# A minibinder against ribonuclease VapC

The starting design is a 65-residue helical minibinder that lays its first helix across ribonuclease VapC from Candidatus Saccharibacteria bacterium. Nobody has measured binding here: every structure and outcome is a computed prediction.

Starting design: MSEAELYFEAFLLAVKTNESFRAGDYEESAKALEEVKELAESYPEVSPLKKTYEKAKKQLEKLMQ

Target: MMLLDTNAYTAIMLNKPQVVELIKSAHEIMLPIPVIAELKQGFILGSQLQRNEQYFADFLSQQHVIIANPVLETARISADISSYCRKRGRVLSHNDLWIAALAIEHDTRLVTYDRDFMALSDRLGDKLVLLDD

Modelled complex:
């Protein structure tokens, strides 16, 4: 199971080799609601709304794509992560806290290009999949 | 190859078809479309593969206009 950050989804659509190879071996992919919200905002602000919405609709139609919805437990995990990072002099954005909380809640690999998640490297261990292409 | 892996591979090839064409890499675009076709023909009972191929082909035809 893989959970995608916003930049990982975008990298798929840009055909970036590392994320593309990872996705080809996937059995299930999880998209967090906070990621979907960021993508939708980016589509509206960008110049390719119709193309991006079509690709997104096609991706969501895949049978093995699951949407991760925040719940009360997600809020508790998000608060724990925020405290964990603050004790180490690190700050994650609100969206990154929710994304990491959902990855922990569902015991998934978190796939991202955002090095800010290194703030959780010890907490996530090998579940943090950082890409750099 | 699982059904999920076939779906994701076909999806990725369909995106590559269109994006390669937009980037002017016509050889890669044509190759990616042929690969989707070959997947659909190799697994005819996986009906979404044929739909993916037909949609990618139709989108490419629109880009060529």
């Amino acid at each position: 199971m893989m959970l995608l950050d916003t930049n990982a989804y975008t990298a798929i659509m840009l055909n970036k080799p590392q994320v593309v190879e990872l996705i080809k071996s996937a059995h299930e992919i999880m998209l967090p609601i906070p990621v979907i919200a960021e993508l939708k905002q980016g589509f509206i602000l960008g110049s390719q709304l119709q193309r991006n919405e079509q690709y997104f609709a096609d991706f969501l139609s895949q049978q093995h794509v699951i949407i991760a919805n925040p719940v009360l437990e997600t809020a508790r995990i998000s608060a724990d992560i925020s405290s964990y990072c603050r004790k180490r002099g690190r700050v994650l954005s609100h969206n990154d806290l929710w994304i990491a909380a959902l990855a922990i809640e569902h015991d998934t690999r978190l796939v991202t290009y955002d090095r800010d998640f290194m703030a959780l490297s010890d907490r996530l261990g090998d579940k943090l999949v950082l890409l750099d292409d | 190859m699982s059904e999920a892996e076939l779906y994701f591979e076909a999806f990725l090839l369909a995106v590559k078809t269109n994006e390669s064409f937009r980037a002017g890499d016509y050889e890669e675009s044509a190759k990616a479309l042929e690969e989707v076709k070959e997947l659909a023909e190799s697994y005819p009972e996986v009906s979404p593969l044929k739909k993916t191929y037909e949609k990618a082909k139709k989108q490419l035809e629109k880009l060529m206009q």

The binder's Phe8, Phe11, Leu12 and Val15 cover a largely hydrophobic target surface that includes Met13, Ile23, Tyr55 and Phe59. Farther along, binder Glu19 and Arg22 meet target Arg51, while Lys55, on the binder's third helix, pairs with target Asp58. Each variant makes one change to the baseline, the best binder design so far, and is compared with it.

## Along the first helix

Give me a call on Phe8→Leu: keep, cut, or indifferent?

Result: Indifferent; predicted binding is about flat, so Phe8 stays. Leucine still touches target Ile23, Gln62 and His64, gives up Ala26, Ile29 and Val65, and adds a backbone hydrogen bond to Gln62. The gain and losses may cancel.

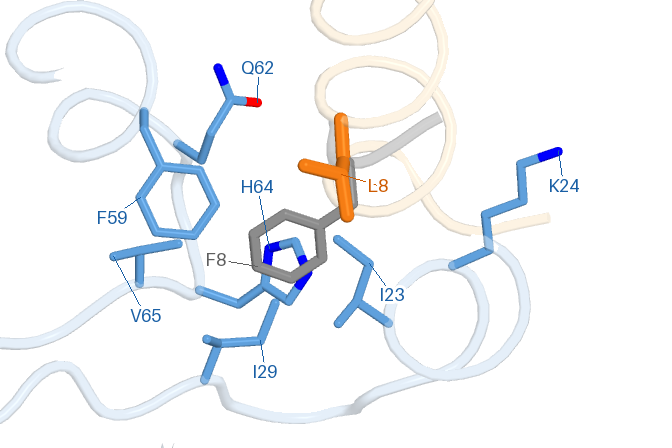
Phe8→Leu, with the old side chain gray, the new one orange, and target residues including Ile23, Gln62 and His64 blue. Only one of the repeated predictions is pictured each time, with dashes for its possible hydrogen bonds; the text follows the consensus of the predictions, so the two can differ.

Arg22→Tyr: keep or toss, binding-wise?

Result: Keep; modelled binding improves, and Tyr22 enters the baseline. Arginine holds a positive charge close to target Arg51. Tyrosine rests against the same residue without that charge, which probably relieves repulsion. Binder Asn18 also gains contact with target Tyr55.

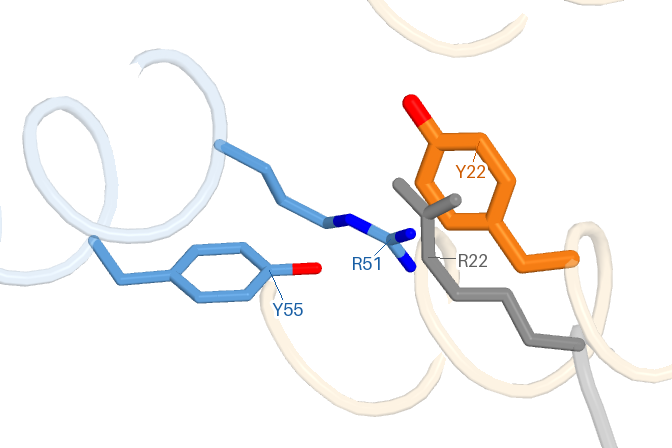
Arg22→Tyr beside target Arg51 and Tyr55.

May I ask whether Val15→Ala is bad news for binding?

Result: Yes, the prediction is very bad news, and Val15 stays. Valine leans on target Tyr55, whereas the alanine variant cannot be placed reliably on the target. Removing two methyl groups may leave a gap beside the ring.

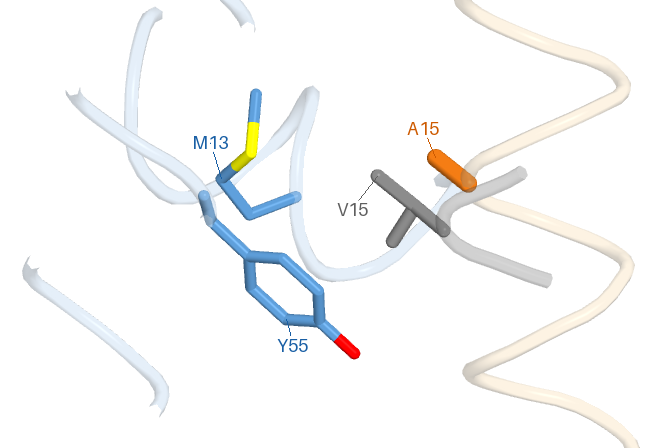
Val15→Ala with target Met13 and Tyr55.

Does binding get worse or better with the Asn18→Met variant?

Result: Worse, by the prediction, so Asn18 remains. Both side chains touch target Tyr55, and the contacts do not explain the drop. This position may prefer a polar amide.

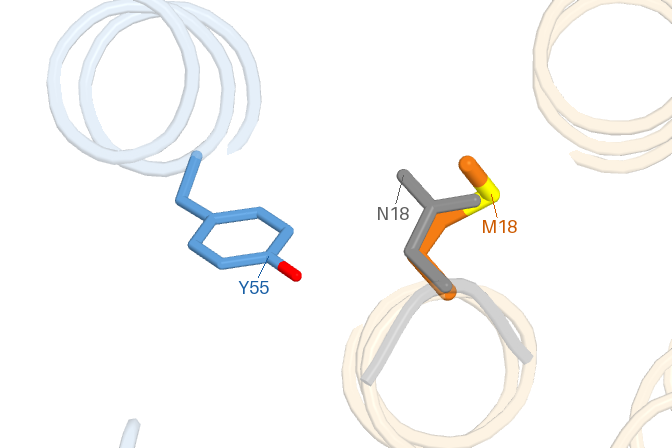
Asn18→Met next to target Tyr55.

Can you tell me whether Phe11→Gln improves or worsens binding?

Result: It greatly worsens computed binding and is discarded. Phenylalanine sits against target Met13, Asp58 and Phe59; with glutamine, no dependable binding arrangement emerges. A flexible polar side chain is probably a poor substitute for a ring on this mostly greasy patch.

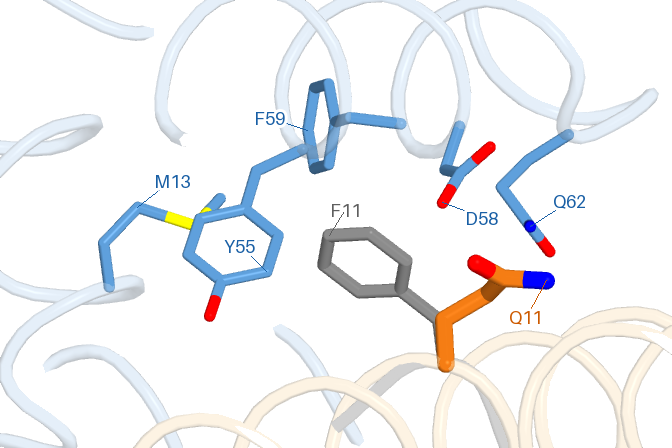
Phe11→Gln, overlaid on the baseline's pose, with target Met13, Asp58 and Phe59.

Does Tyr22→Lys strengthen the binder's hold on the target?

Result: No, the predicted hold is far weaker, and Tyr22 stays. Tyrosine lies against target Arg51, while the lysine variant's placement is uncertain. Renewed repulsion is plausible, but the starting arginine is also positive and still docks, so losing a flat group that can stack may matter too.

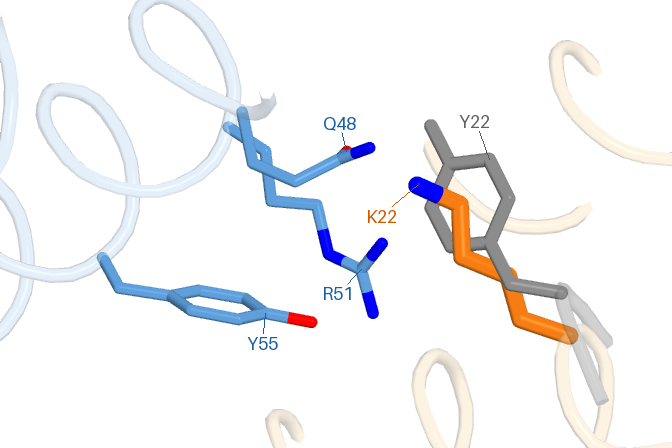
Tyr22→Lys near target Gln48, Arg51 and Tyr55.

## The hydrophobic centre and its polar border

With Tyr22 in place, what is the call on Phe8→Leu: keep, cut, or indifferent?

Result: Keep; predicted binding improves, and Leu8 joins the baseline. Here phenylalanine contacts target Ile23, Ile29, Phe59 and His64. Leucine instead meets target Ile23 and Lys24 and makes a backbone hydrogen bond to Gln62, while binder Leu12 reaches target Ile12. The smaller side chain may let the helix settle differently. Since the same change is neutral alongside Arg22, its value appears to depend on the rest of the binder.

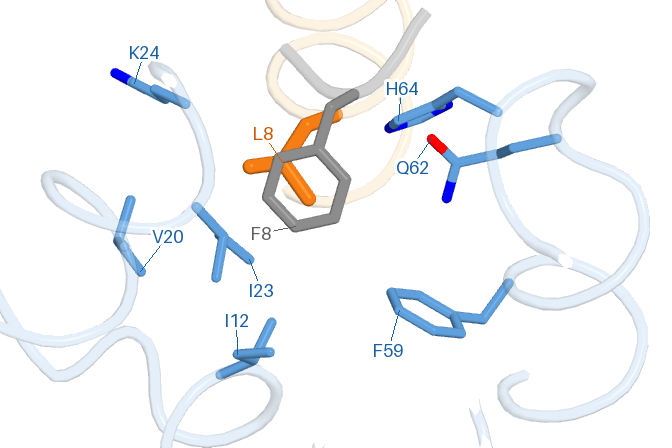
Phe8→Leu among target Ile12, Ile23, Lys24 and Gln62.

Val15→Phe: keep it or toss it?

Result: Toss; modelled binding worsens sharply. Valine fits against target Met13 and Tyr55, but phenylalanine yields no trustworthy complex. With alanine also faring badly, this looks like a snug space that can be overfilled as well as underfilled.

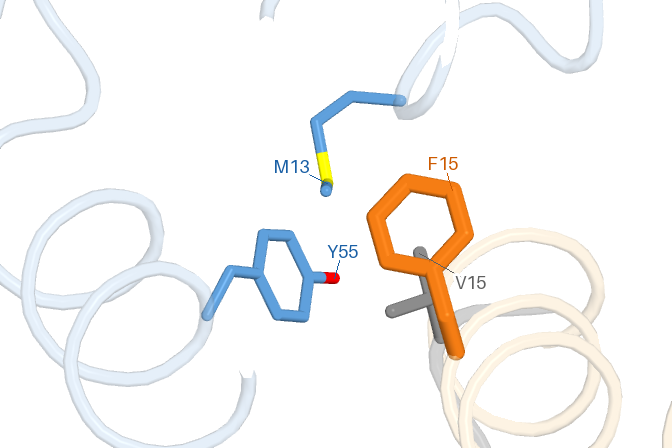
Val15→Phe with target Met13 and Tyr55.

Is Glu19→Ala bad news for binding?

Result: Yes, predicted binding falls steeply, so Glu19 stays. Glutamate forms a salt bridge with target Arg51, and both touches and hydrogen-bonds to target Tyr55. Alanine can make neither polar link, which likely explains why the variant has no well-defined placement.

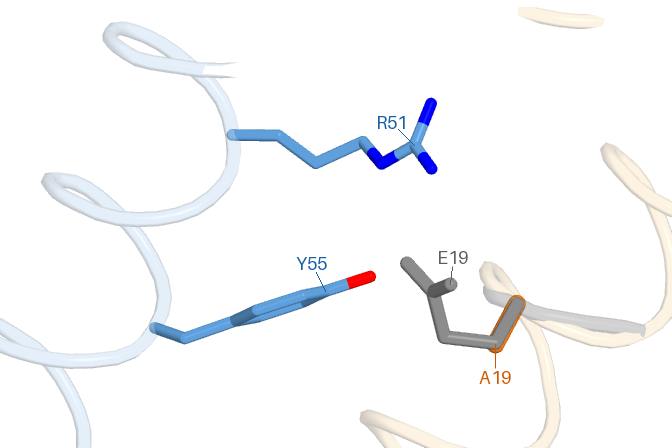
Glu19→Ala, overlaid on the baseline's pose, with target Arg51 and Tyr55.

Can you tell me, please, whether binding gets worse or better with Phe11→Trp?

Result: Better, as computed, and Trp11 is carried forward. Tryptophan keeps the contacts with target Met13, Asp58 and Phe59, trades Gln62 for Tyr9 and Ile12, and hydrogen-bonds to the backbone of Tyr55. Its broader ring and NH donor seem to outweigh two losses elsewhere: binder Leu8's backbone bond to target Gln62, and binder Val15's contact with target Met13.

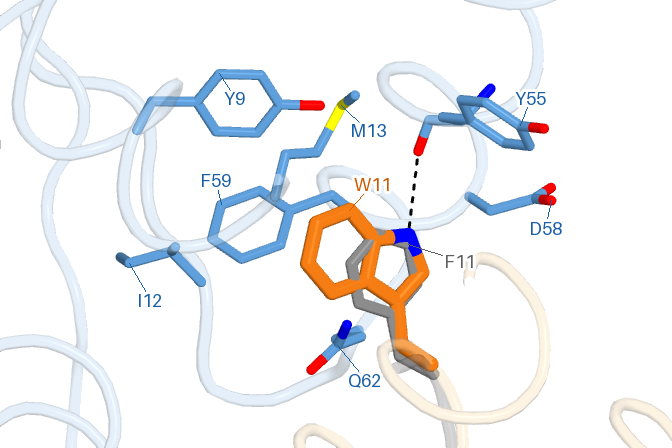
Phe11→Trp among target Tyr9, Ile12, Met13, Tyr55 and Phe59.

Does Asn18→Gln improve or worsen binding?

Result: Neither; the prediction looks neutral, and Asn18 remains. The longer amide still touches target Tyr55 and adds a hydrogen bond to target Gln54. That bond may do little more than replace one with water.

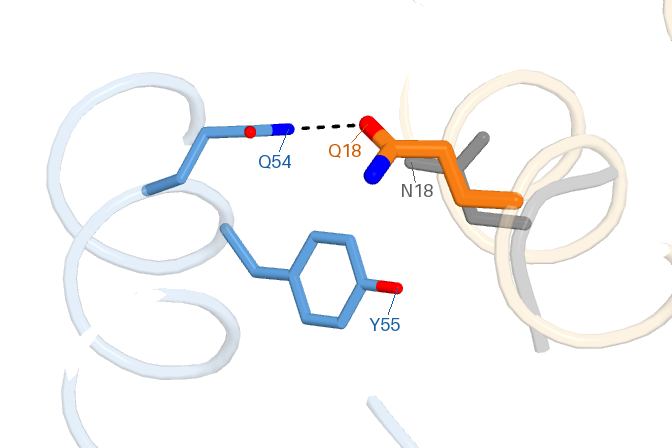
Asn18→Gln beside target Gln54 and Tyr55.

With Trp11 present, does Glu19→Ala strengthen the binder's hold?

Result: No, predicted binding is again far weaker, and the change is dropped. Without glutamate's links to target Arg51 and Tyr55, the binder's position is unresolved. The improved centre apparently cannot make up for this polar anchor.

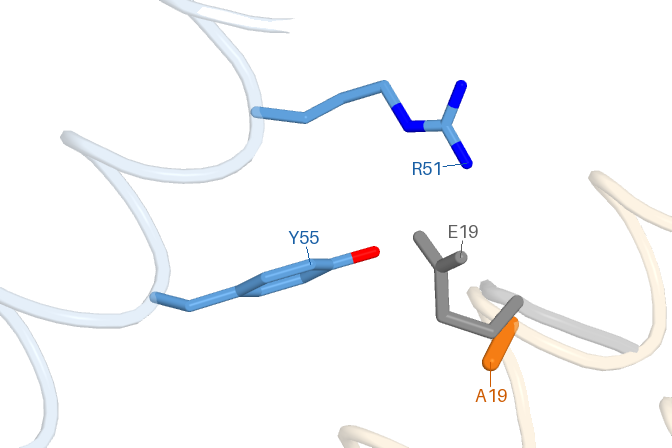
Glu19→Ala, superimposed on the baseline's pose, near target Arg51 and Tyr55.

Give me a call on Leu12→Asp: keep, cut, or indifferent?

Result: Cut; computed binding is much worse. Leucine nestles against target Ile12 and Val20, while the aspartate variant finds no convincing fit. Pulling a charged group out of water to face these hydrocarbon side chains is probably too costly.

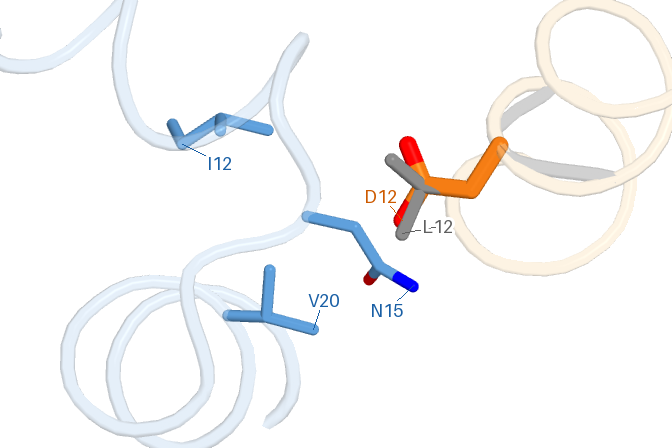
Leu12→Asp, overlaid on the baseline's pose, with target Ile12, Asn15 and Val20.

## The rim of the interface

Glu5→Lys: keep or toss, binding-wise?

Result: Toss; predicted binding worsens greatly. Glutamate lies against target Lys24, whereas lysine only grazes the stretch from Lys24 to His27, perhaps because like charges repel.

Neighbouring contacts shift too. Binder Tyr7 loses target Gln63 and His64, binder Leu8 leaves target Lys24 for contact and a backbone hydrogen bond with Gln62, and binder Leu12 gains target Ile23.

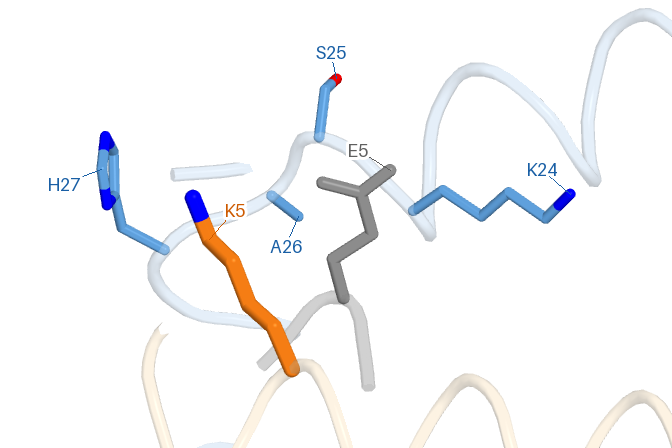
Glu5→Lys near target Lys24, Ser25, Ala26 and His27.

May I ask whether Ala4→Gly is bad news for binding?

Result: Yes, binding is expected to weaken, so Ala4 stays. Alanine's methyl group rests on target His64, which glycine hardly reaches. Glycine's flexibility may also loosen the start of the helix.

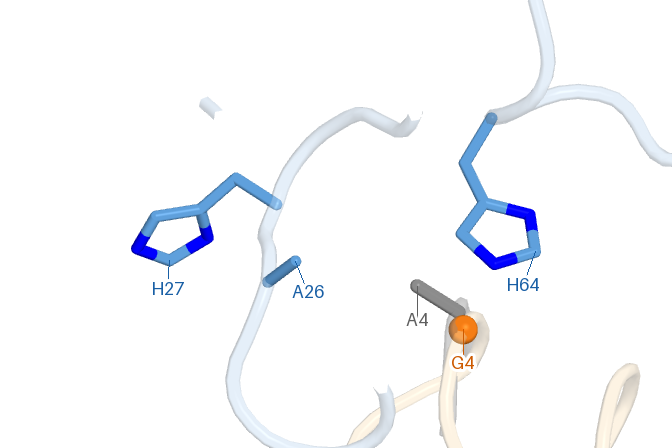
Ala4→Gly with target Ala26, His27 and His64.

Does binding get worse or better with the Gln59→Arg variant?

Result: Better, by the prediction, and Arg59 is kept. From the binder's third helix, glutamine only brushes target Gln54. The longer arginine lies against Gln54, hydrogen-bonds to it and forms a salt bridge with target Asp58. Reach and complementary charge probably both help.

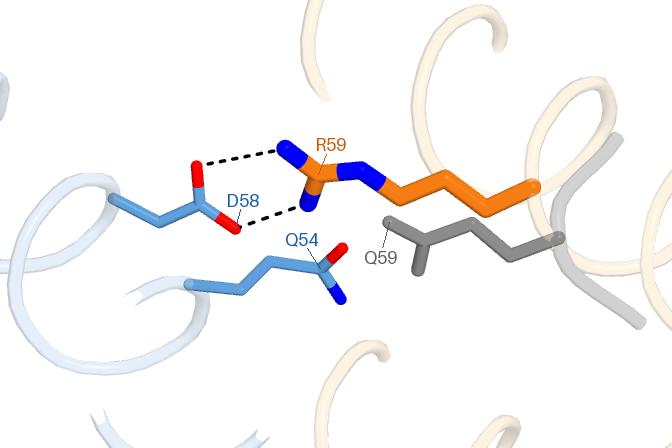
Gln59→Arg beside target Gln54 and Asp58.

## The whole interface

The best design combines Phe8→Leu, Phe11→Trp, Arg22→Tyr and Gln59→Arg. It is predicted to bind far better than the starting design, and its interface is modelled with confidence.

Final design: MSEAELYLEAWLLAVKTNESFYAGDYEESAKALEEVKELAESYPEVSPLKKTYEKAKKRLEKLMQ

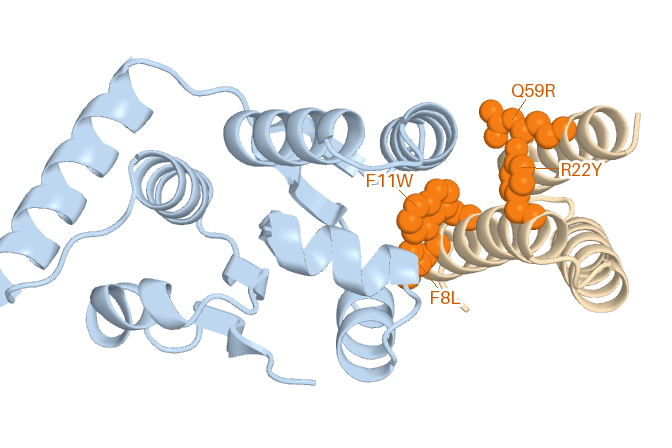
The final complex, with the target pale blue, the binder pale orange, and side chains that differ from the start as orange spheres.

At the centre, the predictions favor a binder helix with carefully sized hydrophobic side chains. Position 11 does best with tryptophan, which covers target Tyr9, Met13 and Phe59 and bonds to the backbone of Tyr55. Leucine suits positions 8 and 12, though its advantage at 8 appears only with Tyr22 present. Position 15 favors valine over both the smaller alanine and the bulkier phenylalanine.

Around that centre, they favor side chains that complement the target's charges: binder Glu19 and an uncharged Tyr22 at target Arg51, binder Glu5 and Glu9 at target Lys24, and binder Lys55 and Arg59 at target Asp58. Of these, Glu9 and Lys55 are supported by modelled contacts alone. The predictions argue against lysine at binder positions 5 or 22, glutamine at 11, aspartate at 12, methionine at 18, glycine at 4, and trimming Glu19 to alanine.